Interviewer: The target is a DUF1844 domain-containing protein from Deferribacter, with this sequence: MDEKSYFETLFFSLVTTFETNALIAMGKISNPVTGKLEKDLDAAKMNIDILRMIKDRTKNNLSEKEEKHLTAAITNLELNYVEELKLNGKS

The starting minibinder is: SISLELLKYVAKGLNPPNAVHFIYQAVKRGEIDLSEEEVYEVLKEVFPEKADKAFKFYKEVVKQLN

Folding the sequences together gives this model.
């Protein structure tokens, strides 16, 4: 197993973990425990902030592929988060 | 791209909901080319006891995020 490919895949899996948590917390995918669409926008923000912190802490240390993936994930989640705040009146 | 063996190896280290989303994103982003049937085979190998439940969640993720 190629070490570079392995660690890039681990990074990808790390990003998708917090992406999953944020999407569930925004009601974009169902909660796998309850089977229901649920919302906790404070939890969504925290998971998005974890990804933003990871981006900041890994600055200049990511491959182009890793950087593109992480940036795309954060951008998409932030767009969904702002939309949810507008729809729900959450501050 | 991600090889099938690497995908399975990494997925084993995740809990089933996170593994499902990881696989979904890998397919959606073109890192690997798997049919829905092939995703079920992966889940059956990686999570033999929970494959049916994990696959149900995979189909929900596809429907909800596509």
């Amino acid at each position: 197993m190629d070490e570079k490919s392995y660690f890039e895949t681990l990074f990808f899996s790390l990003v998708t973990t917090f992406e999953t948590n944020a999407l569930i917390a925004m009601g974009k995918i169902s909660n796998p425990v309850t089977g229901k669409l649920e919302k906790d926008l404070d939890a969504a923000k925290m998971n998005i902030d974890i990804l933003r912190m990871i981006k900041d802490r890994t600055k200049n240390n990511l491959s182009e592929k890793e950087e593109k993936h992480l940036t795309a994930a954060i951008t998409n989640l932030e767009l969904n988060y702002v939309e949810e705040l507008k729809l729900n009146g959450k501050s | 791209s991600i090889s099938l063996e690497l995908l399975k190896y990494v997925a084993k280290g995740l809990n089933p909901p996170n593994a499902v989303h990881f696989i979904y994103q890998a397919v959606k982003r073109g890192e690997i080319d798997l049919s829905e049937e092939e995703v079920y085979e992966v889940l059956k190998e990686v999570f033999p006891e929970k494959a049916d439940k994990a696959f149900k969640f995979y189909k929900e993720v596809v429907k909800q995020l596509n």

Designer: Every structure and binding outcome here is a computed prediction, and none is measured experimentally.

Interviewer: The first mutant makes the binder edits Glu5Asp and Leu6Asn. What happens?

Designer: Predicted affinity rises sharply, making this the incumbent, the design that further edits build on. In the binder's first helix, Leu6 lies against target Met1, Ser5, Tyr6 and Thr9. Asparagine keeps Thr9 and hydrogen-bonds to Ser5. Binder position 5 has no stable contact either way, but neither edit can be credited alone.

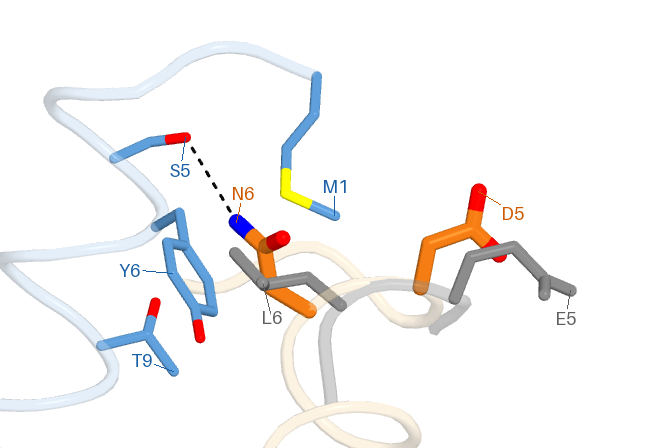
Leu6Asn and Glu5Asp near target Met1, Ser5, Tyr6 and Thr9, with old side chains gray, new ones orange and target residues blue. Here and below, any dashes link polar atoms that lie close in one sampled model; the text goes by what most predictions agree on, which may be fewer bonds.

Interviewer: What about Ile2Ala with Val61Ala?

Designer: Predicted binding is greatly reduced, so the incumbent stays. Ile2, in the binder's opening loop, rests on target Thr9 and Phe12, while Val61 in its fourth helix meets target Ile29. Neither alanine keeps those contacts, probably because a methyl group is too short.

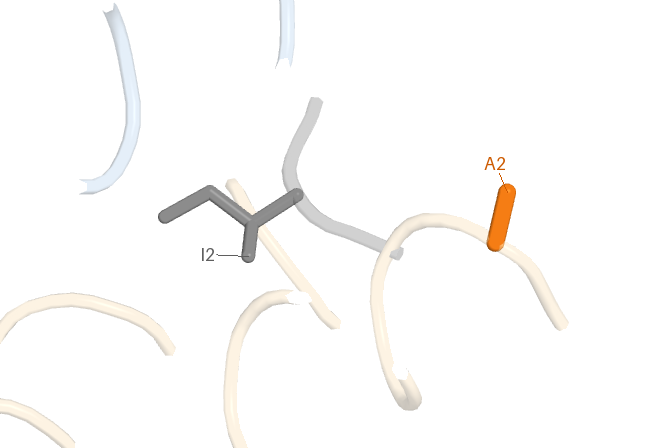
Ile2Ala, with the old binder overlaid on the new pose and no target residue near enough to draw.

Interviewer: And Tyr9Phe with Phe57Tyr?

Designer: This mutant comes out ahead in the prediction, and both edits are kept. Binder Phe9 stays against target Tyr6 but leaves Met1. In the fourth helix, Tyr57 retains target Pro32, adds Ile29 and hydrogen-bonds to the Ser30 backbone. Its hydroxyl plausibly suits the exposed backbone of this target loop.

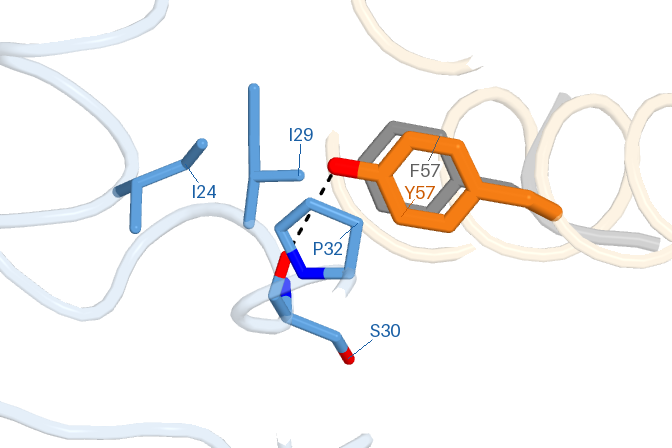
Phe57Tyr beside target Ile24, Ile29, Ser30 and Pro32.

Interviewer: How do Val10Gln and Glu31Tyr fare?

Designer: Predicted affinity falls, and both are dropped. In the first helix, Gln10 keeps valine's neighbours and adds hydrogen bonds to the backbone of target Tyr6 and Leu10. Tyr31, in a binder loop, forfeits the salt bridge to target Lys65. Burying a polar amide may cost more than the new bonds repay.

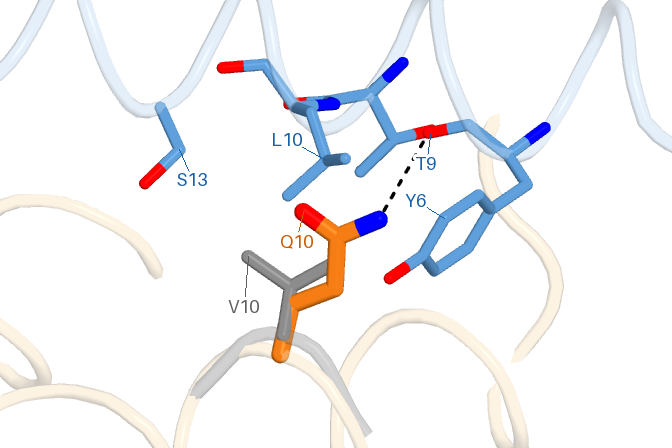
Val10Gln beside target Tyr6, Thr9, Leu10 and Ser13.

Interviewer: What do Ser1Arg and Leu65Phe do?

Designer: They come out far behind the incumbent in the prediction. The binder's first residue loses its backbone hydrogen bond to target Lys65. At its other end, Phe65 keeps target Ile29 but trades Lys28 for Leu23. These modest shifts don't readily explain so large a drop.

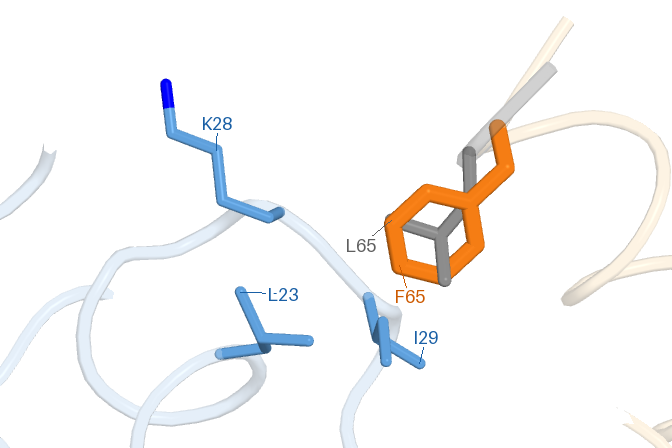
Leu65Phe beside target Leu23, Lys28 and Ile29.

Interviewer: And Glu31Asp with Tyr57His?

Designer: Predicted affinity decreases steeply, so neither stays. Binder Glu31 reaches target Phe12, Lys65 and His69, whereas aspartate, with the same charge but one carbon fewer, holds none of them. Binder His57 likewise loses target Ile29, Ser30 and Pro32. Both replacements may lack the reach.

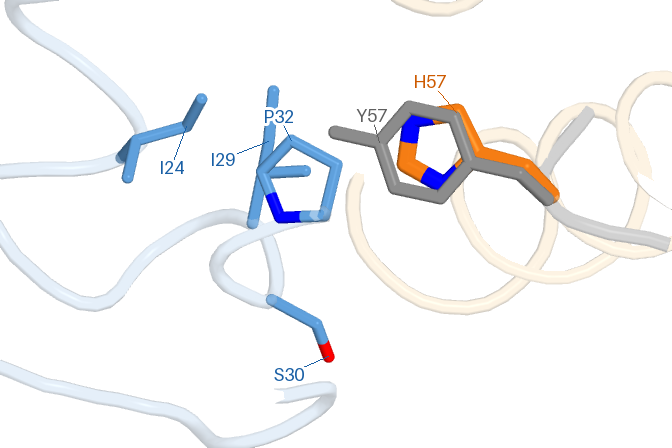
Tyr57His beside target Ile24, Ile29, Ser30 and Pro32.

Interviewer: What comes of His21Phe with Tyr57Arg?

Designer: Predicted binding is improved, and this becomes the incumbent. In the binder's second helix, His21 touches and hydrogen-bonds to target Thr20. Phenylalanine gives up that bond but spreads across Thr16, Glu19, Thr20 and Leu23, plausibly burying more nonpolar surface. Binder Arg57 leaves target Ile29, keeps Pro32 and hydrogen-bonds to both the backbone and side chain of Ser30. Either edit could carry the gain.

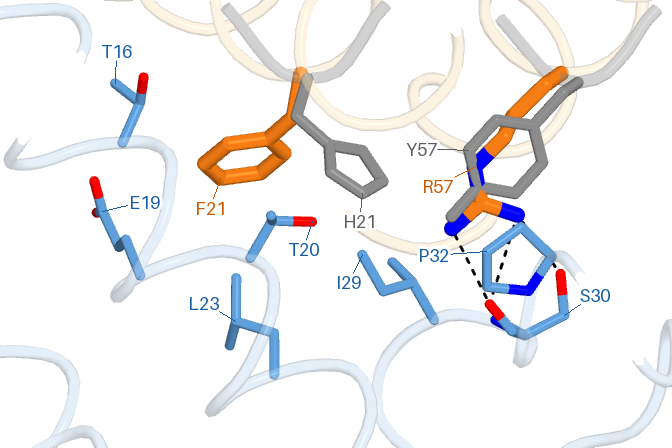
His21Phe and Tyr57Arg beside target Thr16, Glu19, Thr20, Leu23, Ile29, Ser30 and Pro32.

Interviewer: How about Phe22Tyr with Ala26Val?

Designer: Predicted affinity falls a long way, and the incumbent stands. Binder Phe22 sits on target Thr9, Phe12 and Ser13, but tyrosine meets Thr16 instead. Binder positions 26 and 2 also lose target Phe12. Perhaps this face of the second helix fits too closely to accept extra bulk.

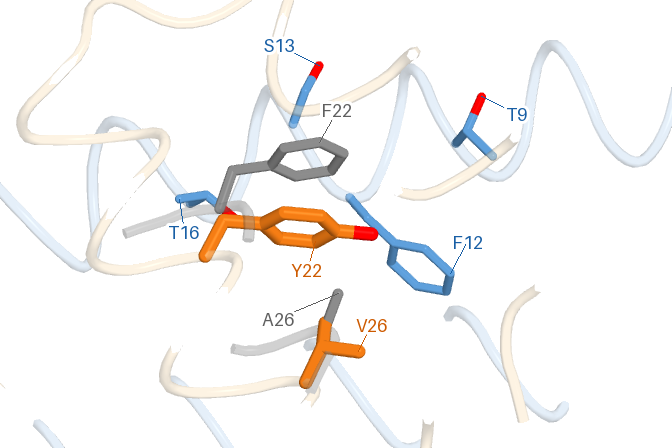
Phe22Tyr and Ala26Val beside target Thr9, Phe12, Ser13 and Thr16.

Interviewer: And Phe21Asn with Arg29Lys?

Designer: That pair comes out behind in the prediction and is set aside. Binder Asn21 retains only target Thr20 from the ring's broad patch. Further along the helix, Lys29 preserves the salt bridge to target Glu19 while moving from His69 to Phe12. The lost ring coverage seems the likelier cost.

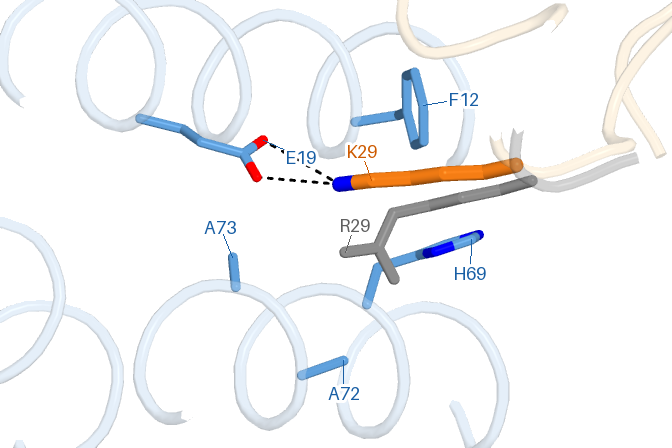
Arg29Lys beside target Phe12, Glu19, His69, Ala72 and Ala73.

Interviewer: What happens with Asn6Asp and Gln64Ala?

Designer: Predicted binding is essentially unchanged, so the incumbent remains. Binder Asp6 stays on target Tyr6 but loses Thr9 and the Ser5 hydrogen bond. In the fourth helix, Ala64 gives up a bond to the target's Ser30 backbone and only grazes Lys28 and Ile29. Those bonds look dispensable, though a regained salt bridge between binder Glu31 and target Lys65 may compensate.

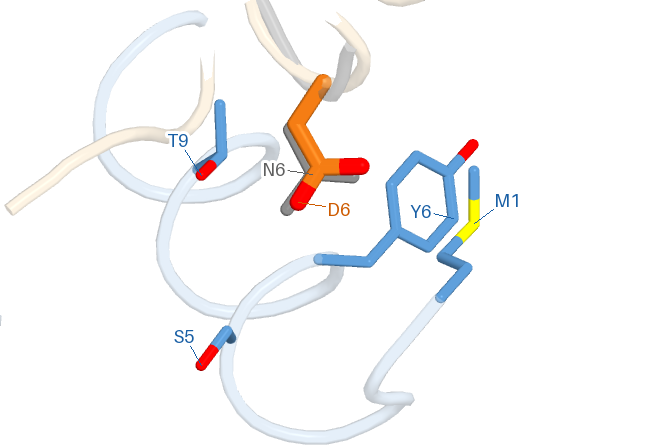
Asn6Asp beside target Met1, Ser5, Tyr6 and Thr9.

Interviewer: And Asn6Val with Asn18Tyr?

Designer: Predicted affinity decreases sharply, and both are discarded. Binder Val6 loses the bond to target Ser5 and picks up Met1. In the second helix, Asn18 only brushes target Thr17 and Thr20, while tyrosine lies against both and hydrogen-bonds to Asn21. Binder Glu31 meanwhile loses target His69, so the added contacts may come at the expense of fit elsewhere.

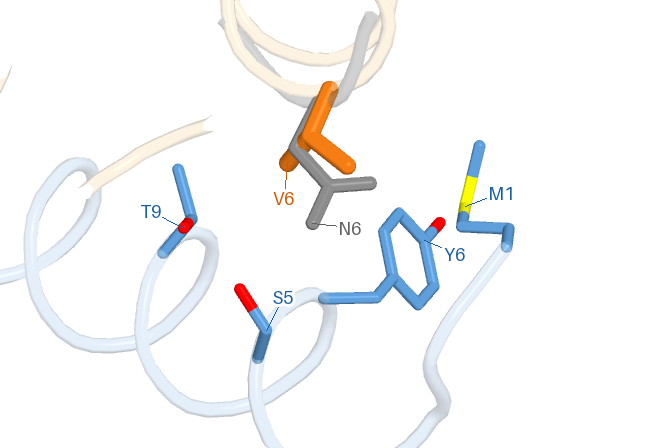
Asn6Val beside target Met1, Ser5, Tyr6 and Thr9.

Interviewer: Where do Gln25His and Leu65Met land?

Designer: Behind the incumbent in the prediction. Binder His25 switches its hydrogen bond from target Glu19 to Thr20, and binder Met65 adds target Leu23. The binder's Phe21 leaves target Thr16 and Glu19 for Ile24, suggesting that histidine displaces the neighbouring ring.

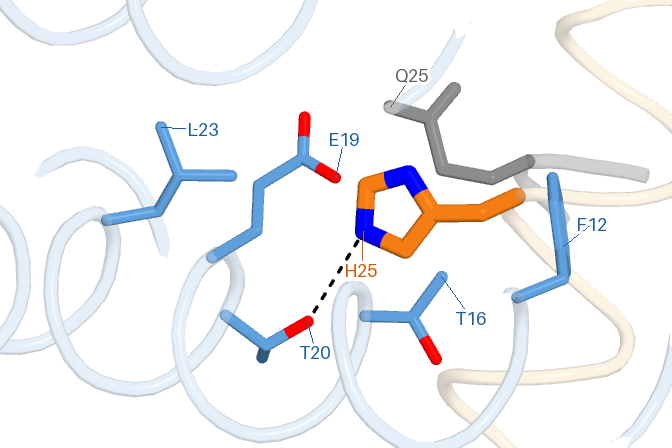
Gln25His beside target Phe12, Thr16, Glu19, Thr20 and Leu23.

Interviewer: What about Gln25Lys with Gln64Gly?

Designer: Predicted affinity holds about level, and neither is adopted. Binder Lys25 keeps target Phe12 and Thr16 and forms a salt bridge with Glu19, while binder Arg29 loses its own, possibly an even exchange. Gly64 has no lasting contact, again suggesting that the binder can spare that glutamine.

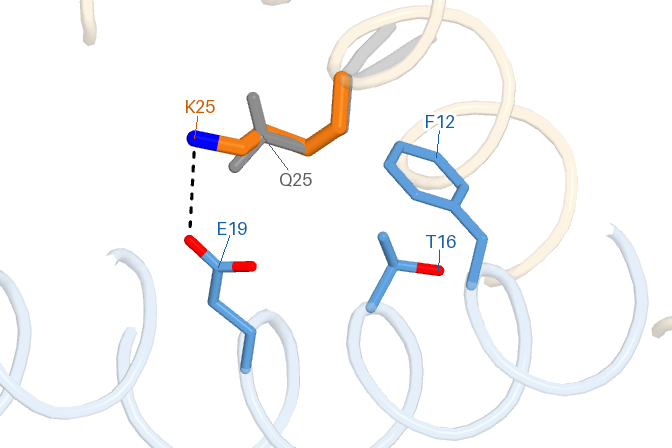
Gln25Lys beside target Phe12, Thr16 and Glu19.

Interviewer: And Asn6Leu with Glu31Leu?

Designer: Predicted binding is about unchanged, leaving the incumbent in place. Binder Leu6 again lies along target Met1, Ser5, Tyr6 and Thr9, without the hydrogen bond. Binder Leu31 loses its bond to target His69 but touches both His69 and Phe12. Nonpolar contact may substitute for polar bonds here, which cautions against crediting the first mutant's gain to asparagine alone.

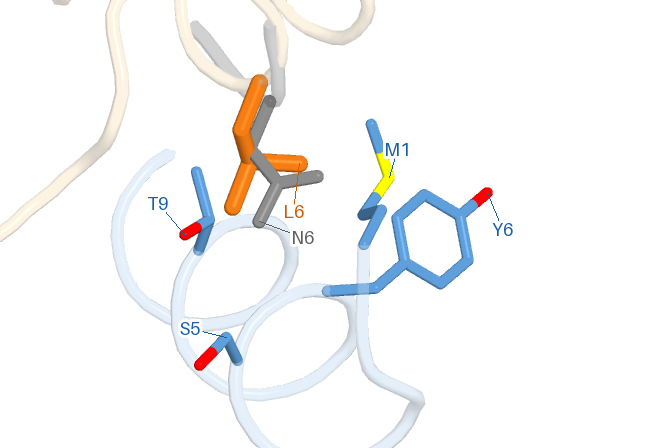
Asn6Leu beside target Met1, Ser5, Tyr6 and Thr9.

Interviewer: How do Leu14Val and Phe21Met do?

Designer: Predicted affinity falls far below the incumbent's. Val14, in a binder loop, loses leucine's faint contact with target Ser13 and Thr17. Binder Met21 keeps target Thr20 and finds Ile29, but abandons Thr16, Glu19 and Leu23. A flexible chain may cover this helix surface less well than a flat ring.

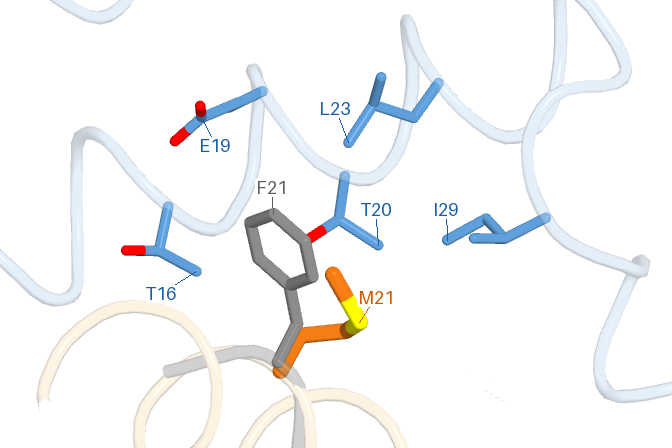
Phe21Met beside target Thr16, Glu19, Thr20, Leu23 and Ile29.

Interviewer: And Ser1Lys with Val10Ala?

Designer: Predicted binding is strongly reduced, so neither is kept. Binder Lys1 gains a hydrogen bond from its backbone to target Lys65. However, where binder Val10 nestles among target Tyr6, Thr9 and Leu10, alanine only skims the surface. Binder Ile2 and Phe22 also lose target Thr9, so valine may help seat the whole cluster.

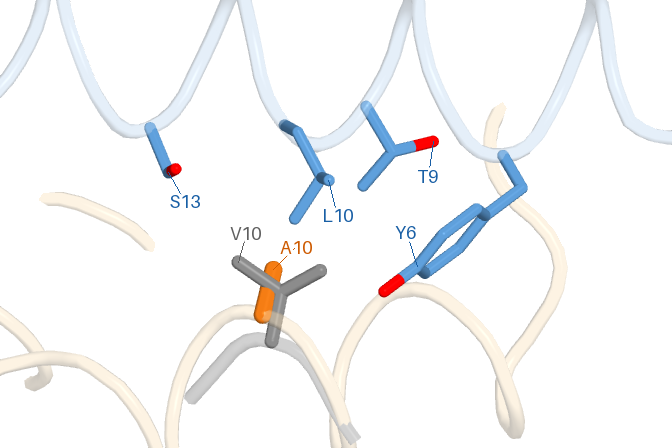
Val10Ala beside target Tyr6, Thr9, Leu10 and Ser13.

Interviewer: What follows from Phe22Val with Glu31Met?

Designer: A large decrease in predicted affinity, and the incumbent stays. Binder Val22 keeps target Phe12 and Ser13 but swaps Thr9 for Thr16, while binder Met31 leaves target His69 for Phe12. Valine probably cannot fill the ring's space, although the two effects aren't separated.

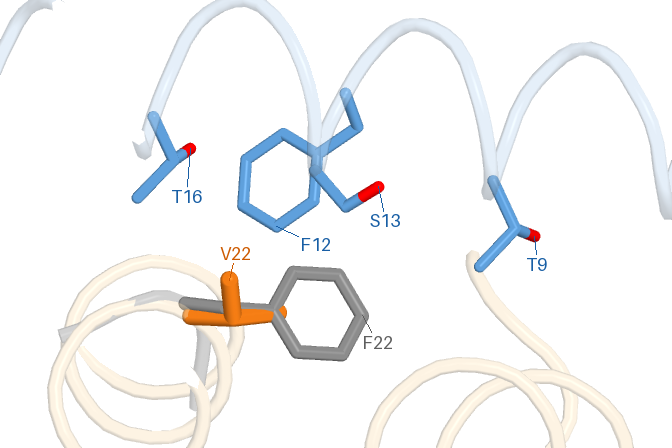
Phe22Val beside target Thr9, Phe12, Ser13 and Thr16.

Interviewer: How about Arg29Tyr with Gln64Ala?

Designer: The mutant roughly ties in the prediction and isn't carried forward. Binder Tyr29 still leans on target His69 but has no salt bridge to Glu19, and binder Ala64 again loses the bond to target Ser30. Neither interaction appears essential.

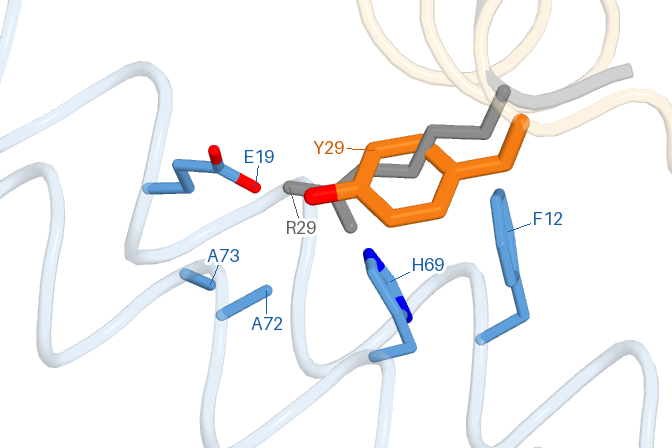
Arg29Tyr beside target Phe12, Glu19, His69, Ala72 and Ala73.

Interviewer: And Phe21Met with Ala26Gly?

Designer: Predicted affinity decreases, and both are left out. Binder Met21 again reaches only target Thr20 and Ile29. Glycine removes the methyl group that touches target Phe12, and binder Phe22 and Gln25 lose that residue too. Glycine may also loosen the helix.

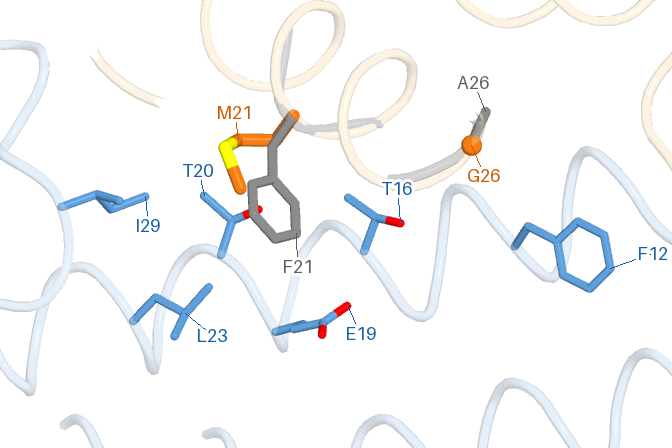
Phe21Met and Ala26Gly beside target Phe12, Thr16, Glu19, Thr20, Leu23 and Ile29.

Interviewer: Which design is best overall?

Designer: The incumbent carrying Glu5Asp, Leu6Asn, Tyr9Phe, His21Phe and Phe57Arg, which comes out far ahead of the start in the prediction and has a confidently modelled interface. Its sequence is: SISLDNLKFVAKGLNPPNAVFFIYQAVKRGEIDLSEEEVYEVLKEVFPEKADKAFKRYKEVVKQLN

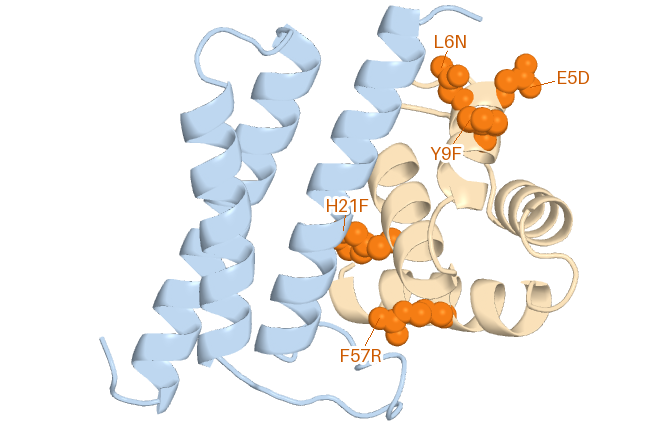
The final complex, with the target pale blue, the binder pale orange and side chains that differ from the start as orange spheres.

Interviewer: So what does this target want from a binder?

Designer: Because the edits come in pairs, lessons about single positions are inferences. The predictions favor a fitted nonpolar face along the target helix. On the binder, that means Ile2 and Phe22 against target Thr9 and Phe12, a small Ala26 beside them, Val10 against target Tyr6 and Leu10, and Phe21 spanning target Thr16 to Leu23.

At the edges, they favor a long hydrogen-bond donor, arginine or tyrosine, at binder position 57 for target Ser30. Glutamine or lysine suits position 25, facing target Glu19, and glutamate or perhaps leucine suits position 31, facing target His69. Asp5 with Asn6 is worth keeping in the binder, although positions 6, 29 and 64 each tolerate some substitutions.

The predictions disfavor shrinking the nonpolar anchors, replacing the phenylalanines at binder positions 21 and 22, crowding target Phe12, and shortening positions 31 and 57 together. An extra hydrogen bond alone is no promise of better predicted binding.